# Shaping a nanobody against a nitrogenase related protein

The surface covered by this nanobody lay on a nitrogenase related protein from Methanococcus, where a helix met a set of strands and loops. It mixed hydrophobic side chains with charged ones and exposed backbone.

The target sequence, possibly a single domain: MKIAIPILDEKTVCSHFGKTPFFMIFEVNENNEIIGSKKVGNSPCHGAAHETEQGHGGQGPGSTVQTLLSEGVNAVVFVNMGQRSVNALASVVELYQTSLEDVDAVLKEVLSGNLTKLN

The starting nanobody: QLQLVESGGGLVQAGGSLRLSCTASGSAYRMGWFRQGPGKEREFVASIRWYNGSVYYVDSVKGRFTISRDNAKNTLYLQMNSLKSEDTAVYYCAATRRPGSSDTDHWGKGTRVTVSS

Backbone model:
């Protein structure tokens, strides 16, 4: 099972899912043991450096969904997520909401089963 | 199961340096070093949280020992400088895969360090 957390760095959760520059991905076995970890970049879309959403790659959650799916992610833990991202992800991954912004605290909360599943 | 194999122990004069290595068969959440001196209980030395590099040391080794990691090789290191006779011990690599627990689930067989005058 692979769990993704949007992050600013290895210690700090990015509270705005749609703006996250990275994900930390933890691989967890059936016994809630950490067996892998990986930081991956998030490129929200091609041409996102311009102000318009009219680039050939467009803007929206599609590139983020592909990033998570290409890594085999099964669950995402987030602080704030826009409705467009919820709509794109809710059928393909488990979504859990947290109020914590420390990566280690979020990881512990998820593995103890103390998070609210959105879907 | 996670397997841990230590190396790098030996005989060294006081004031000298030694580098211990521990190769793991896979990743963990936290890895570290414990030691057991003659007639003493096993004691914590240093640890590193594997995914973010956060380190912690027992006070008696701060400034002398440095814990580090190579994630690509699943290898943990302990650089020991300014060694003292009281650092004489069997050094054990240790790990847990379970966050939030102080328990250490995985142990190596140990490597002996002898500090002589």
């Amino acid at each position: 099972m692979k769990i993704a957390i949007p992050i600013l760095d290895e210690k700090t959760v990015c509270s705005h899912f749609g703006k996250t520059p990275f994900f930390m991905i933890f691989e967890v076995n059936e016994n809630n043991e950490i067996i892998g970890s990986k930081k991956v970049g998030n490129s929200p879309c091609h041409g996102a450096a311009h102000e318009t959403e009219q680039g050939h790659g467009g803007q929206g959650p599609g590139s983020t969904v592909q990033t998570l799916l290409s890594e085999g992610v099964n669950a995402v833990v987030f602080v704030n997520m826009g409705q467009r991202s919820v709509n794109a992800l809710a059928s393909v991954v488990e979504l859990y909401q947290t109020s914590l912004e420390d990566v280690d605290a979020v990881l512990k909360e998820v593995l103890s089963g103390n998070l609210t599943k959105l879907n | 199961q996670l397997q841990l194999v230590e190396s790098g122990g030996g005989l060294v004069q006081a004031g000298g340096s030694l580098r211990l290595s521990c190769t793991a068969s896979g990743s963990a959440y936290r890895m570290g070093w414990f030691r057991q001196g003659p007639g003493k209980e096993r004691e914590f030395v240093a640890s590193i949280r594997w995914y973010n590099g956060s380190v912690y040391y027992v006070d008696s080794v701060k400034g002398r020992f440095t814990i580090s990691r190579d994630n690509a090789k699943n290898t943990l290191y302990l650089q020991m400088n300014s060694l003292k006779s009281e650092d004489t011990a069997v050094y054990y690599c240790a790990a847990t895969r379970r966050p939030g627990s102080s328990d250490t689930d995985h142990w190596g067989k140990g490597t002996r360090v002898t500090v002589s005058s």

Residues were numbered sequentially along each chain, without an antibody scheme. Every structure and outcome here was a computed prediction of the interface, and none was measured in a lab. Each variant was made from, and compared with, the current lead, initially the starting nanobody.

## 1. S27D

Binder S27 only grazed target I34, I35 and G36. Computed against the current lead, S27D was strongly negative for binding. The variant had no reliable placement on the target, perhaps because a charge was costly beside those isoleucines.

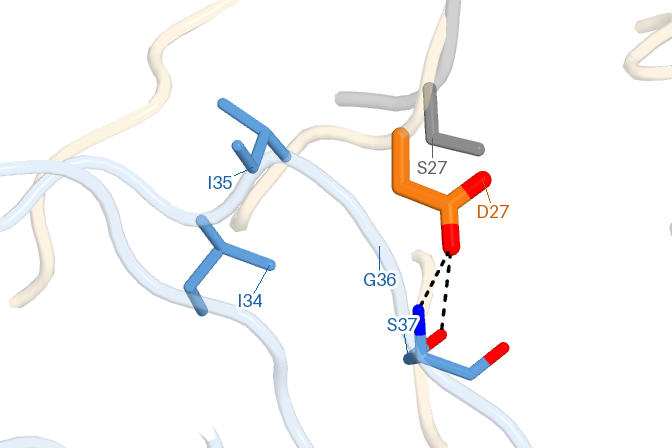
S27D is shown with the old side chain in gray, the new in orange, and target I34, I35, G36 and S37 in blue. Throughout, dashed lines are the polar contacts of just the one model drawn; the text follows the consensus of the predictions, so the two can differ.

## 2. G100A

Binder G100 brushed target K108. The takeaway for G100A was that predicted binding held steady. Alanine just reached target S112, while binder P99 lost its packing against K108. A methyl group apparently added little, and the lead kept glycine.

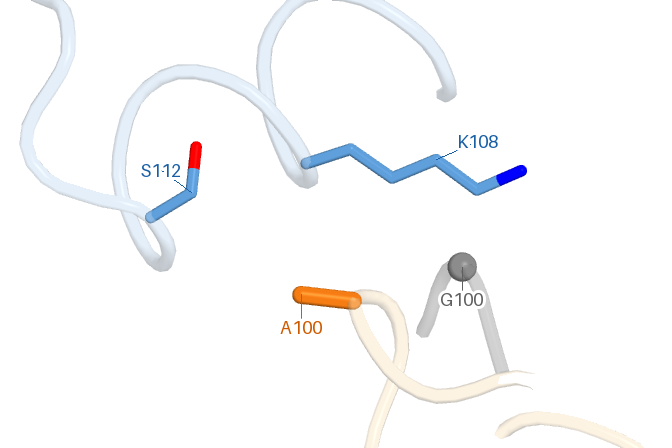
G100A is shown with target K108 and S112.

## 3. Y51K, N52K and R97F

Binder Y51 lay against target F26, V103 and D104, hydrogen bonding to D104's side chain and backbone. Binder N52 met target E10 and K11, and binder R97 ran along target E33 to I35. This variant seemed, in prediction, to bind far less strongly than the current lead. No dependable complex emerged, and the blame could not be divided among the mutations.

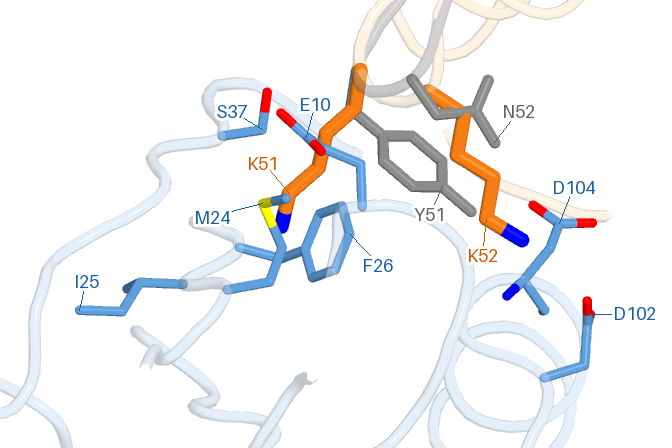
Y51K and N52K are overlaid on the earlier pose, near target E10, F26 and D104.

## 4. R97N

Besides lying along target E33 to I35, binder R97 shared a backbone hydrogen bond with I34. With R97N alone, binding was expected to decrease sharply, and the binder's position became uncertain. Asparagine could offer the same backbone bond, so arginine's reach or its charge near E33 probably mattered.

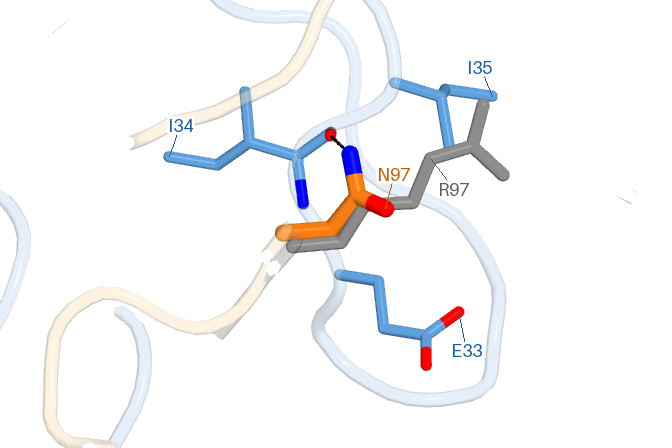
R97N is shown with target E33, I34 and I35.

## 5. A28V, Y51N and R97H

Binder A28 grazed target I34, binder Y51 engaged target F26, V103 and D104, and binder R97 followed target E33 to I35. Computed against the current lead, these mutations were strongly negative for binding. No trustworthy arrangement was found. Losing the tyrosine ring or the arginine could have been responsible, though valine could not be cleared.

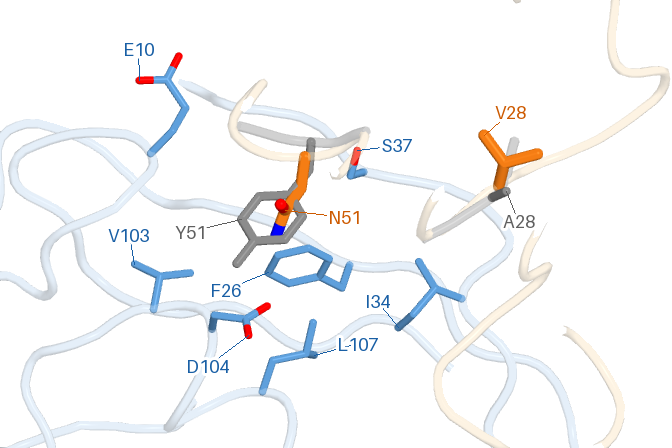
Y51N and A28V are overlaid on the earlier pose, near target F26, I34, V103 and D104.

## 6. G100L

Binder G100, lacking a side chain, had only glancing contact with target K108. The takeaway for G100L was that predicted binding improved greatly, and this variant became the current lead.

Leucine settled against K108, L111 and S112 on the target helix, although binder P99 again lost its packing with K108. Leucine probably succeeded through reach, covering L111 and the hydrocarbon stem of K108 where alanine had been too short.

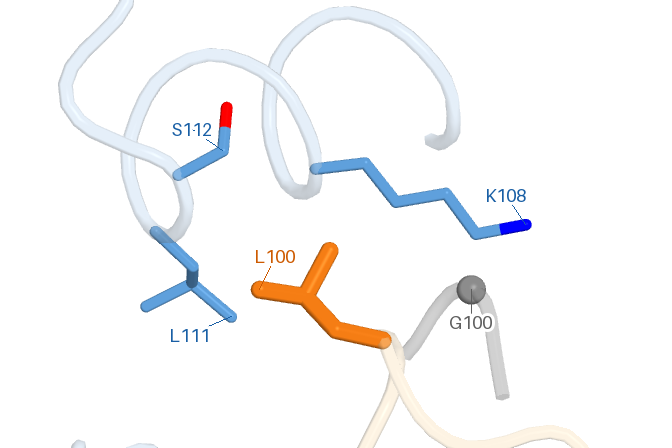
G100L is shown with target K108, L111 and S112.

## 7. S27K

Binder S27 still sat lightly beside target I34, I35 and G36. The S27K variant was predicted to bind far less strongly than the current lead, and it could not be placed with confidence. Both signs of charge had now fared badly, suggesting that this patch disfavored charge itself.

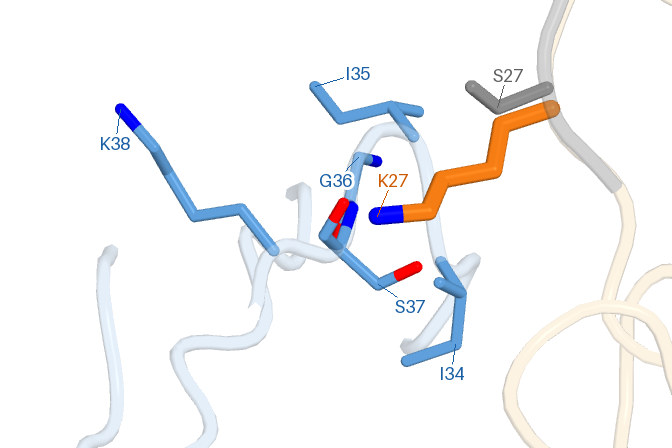
S27K is overlaid on the earlier pose, beside target I34 to K38.

## 8. P99Y

Binder P99 rested on target I34 and L111. With P99Y, binding was expected to fall steeply. There was no reliable complex to inspect, but tyrosine may have been too bulky for the space between those side chains.

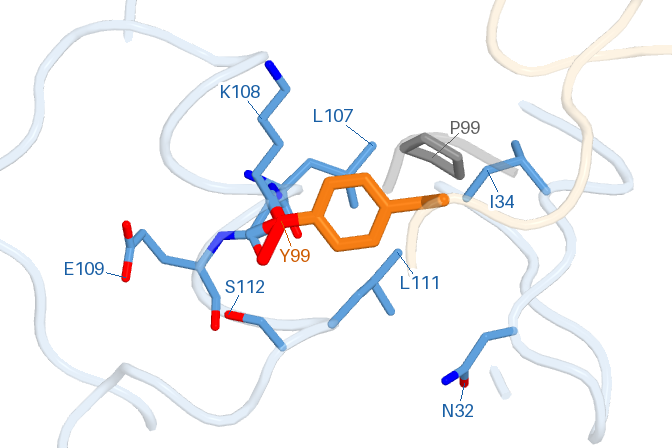
P99Y is shown with target N32, I34, L107 and L111.

## 9. P99I

The same binder proline, against target I34 and L111, next became isoleucine. Computed against the current lead, P99I was positive for binding and was carried forward.

I99 contacted target I34, L107 and L111 and formed a backbone hydrogen bond with target N32. Unlike proline, isoleucine had a backbone NH to offer. So did tyrosine, so a compact aliphatic shape probably mattered too.

Elsewhere, binder S27 gained a hydrogen bond to the target I35 backbone, and binder Y51 reached target M24. Binder Y29 traded packing against target L107 for a hydrogen bond to K108, while binder R98 lost its salt bridge with target E33.

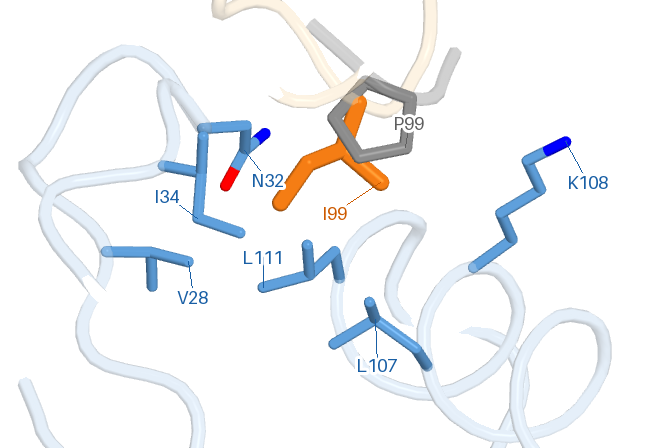
P99I is shown with target V28, N32, I34, L107 and L111.

## 10. R49G

Binder R49 formed a salt bridge with target D104, but also sat near the like charge of target K108. The takeaway for R49G was that predicted binding deteriorated badly.

Glycine made no lasting contact. Binder Y51 lost its touch on target M24 and its bond to the D104 backbone, and binder S27 lost its bond to target I35. The salt bridge apparently outweighed any repulsion and may have steadied the wider interface.

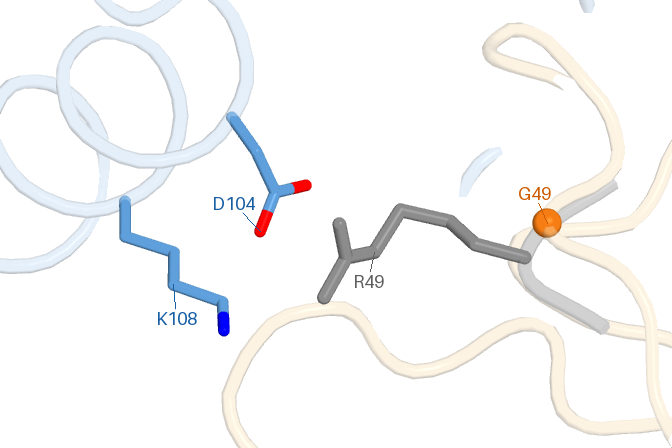
R49G is shown with target D104 and K108.

## 11. R98Y

Binder R98 still leaned on target E33, without the salt bridge. The R98Y variant seemed, as modelled, to bind far less strongly than the current lead. Its placement was unresolved. A flexible, positive side chain plausibly suited that acidic neighbor better than a rigid ring.

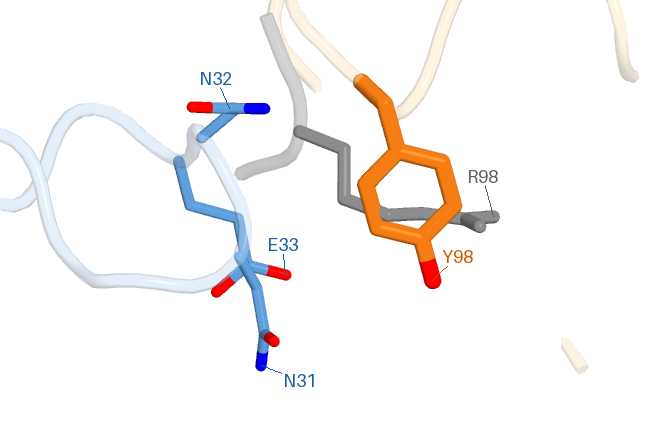
R98Y is shown with target N31, N32 and E33.

## 12. S27L, R98K and S102E

Binder S27 touched target I35 and hydrogen bonded to its backbone, binder R98 met target E33, and binder S102 had no consistent contact. With these mutations together, binding was expected to increase, and the variant became the current lead.

L27 gave up the hydrogen bond but spread across target I34, I35 and G36. Binder K98 only brushed target N32 and E33, and binder E102 remained out of steady contact. Hydrophobic packing by leucine was a plausible explanation, but no variant isolated it.

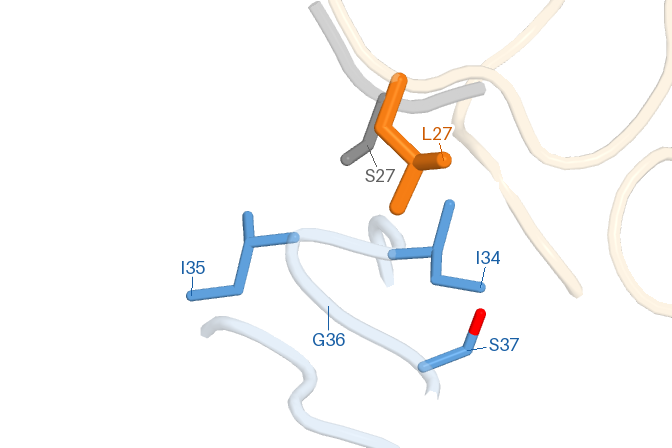
S27L is shown with target I34 to S37.

## 13. A28E

Binder A28 made only faint contact with target I34. Computed against the current lead, A28E was strongly negative for binding. Glutamate found no stable partner, and neighboring L27 lost its packing across target I34 to G36. A larger, charged residue may have drawn this binder loop off the hydrophobic patch.

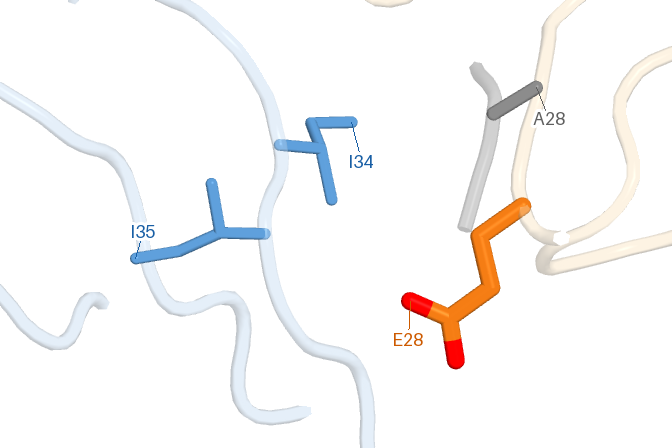
A28E is shown with target I34 and I35.

## 14. L27V, I99N and L100Y

Binder L27 covered target I34 to G36. Binder I99 now nestled among target V28, I34, L107 and L111, and binder L100 met target N32, K108, L111 and S112. The takeaway for this combination was that predicted binding deteriorated severely. No credible complex formed. Placing polar asparagine in a hydrophobic pocket was a likely cost, but the other mutations could also have contributed.

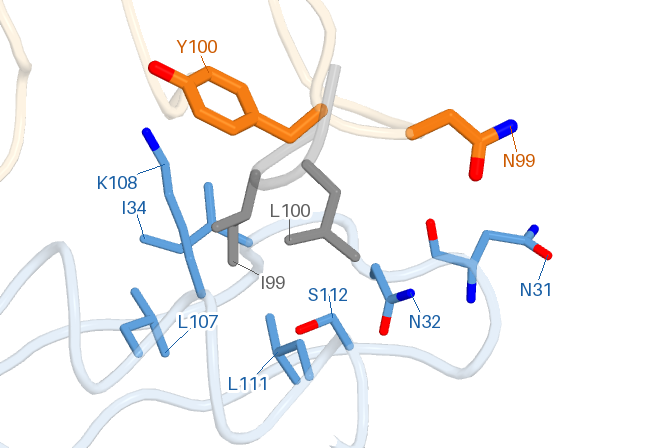
I99N and L100Y are overlaid on the earlier pose, near target N32, I34, K108 and L111.

## 15. V55T

Binder V55 had no regular contact with the target. The V55T variant was predicted to bind about as strongly as the current lead and was not kept. Threonine, similar in shape, likewise found no partner, which probably explained the indifference.

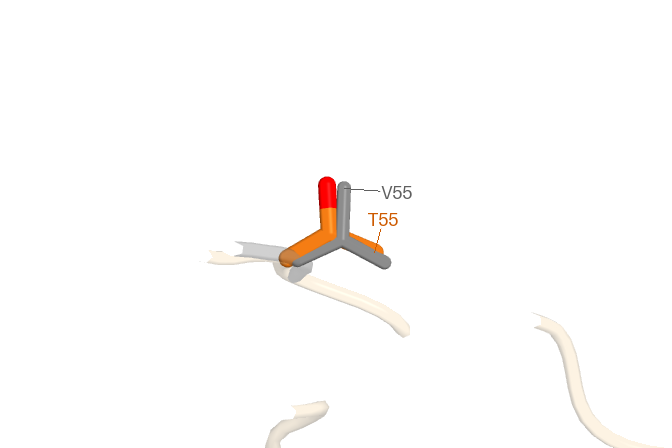
V55T is shown with no target residue near enough to draw.

## 16. Y51R, N52Y and I99T

Binder Y51 lay against target M24, F26, V103 and D104, binder N52 met target E10 and K11, and binder I99 occupied its hydrophobic pocket. With these mutations, binding was expected to drop far below that of the current lead. The binder had no convincing position. More polar residues at 51 and 99 may have spoiled the packing, although their effects could not be separated from N52Y.

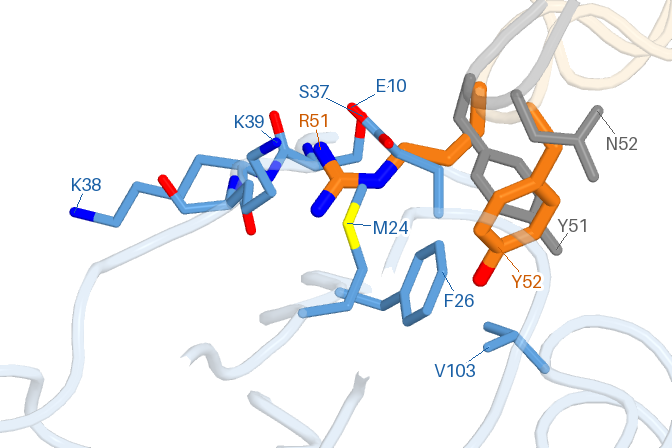
Y51R and N52Y are overlaid on the earlier pose, near target E10, M24, F26 and V103.

## What this target wanted from a binder

The best design was variant 12, carrying S27L, R98K, P99I, G100L and S102E. Its modelled interface was confident, and it was predicted to bind far better than the start.

Its sequence: QLQLVESGGGLVQAGGSLRLSCTASGLAYRMGWFRQGPGKEREFVASIRWYNGSVYYVDSVKGRFTISRDNAKNTLYLQMNSLKSEDTAVYYCAATRKILSEDTDHWGKGTRVTVSS

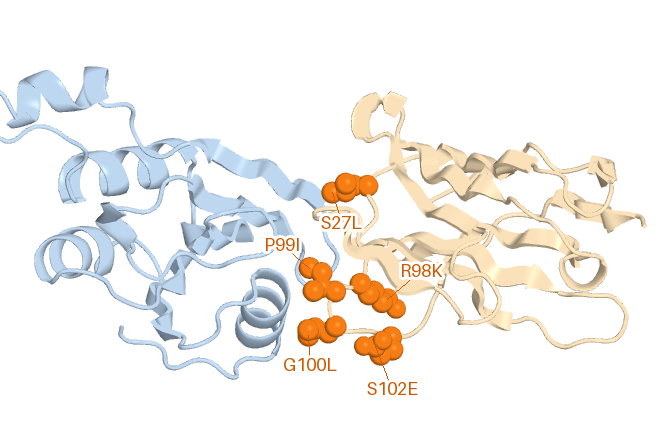
The final complex is shown with the target in pale blue, the binder in pale orange, and side chains that differ from the start as orange spheres.

The predictions favored aliphatic side chains on the hydrophobic surface: isoleucine at binder 99 among target V28, I34, L107 and L111, and leucine at binder 100 against the helix. Leucine at binder 27 fitted this pattern, with less direct evidence.

They also favored keeping the binder's arginines, R49 for target D104 and R97 for target E33, each forming a salt bridge in the final model. Binder Y29 and Y51 combined ring packing with hydrogen bonds to D104, and binder N52 met target E10 and K11, though none of these was mutated alone. Binder 98 appeared to accept arginine or lysine.

The predictions disfavored either charge at binder 27, glutamate at 28, tyrosine at 98 or 99, and short replacements for the arginines at 49 and 97.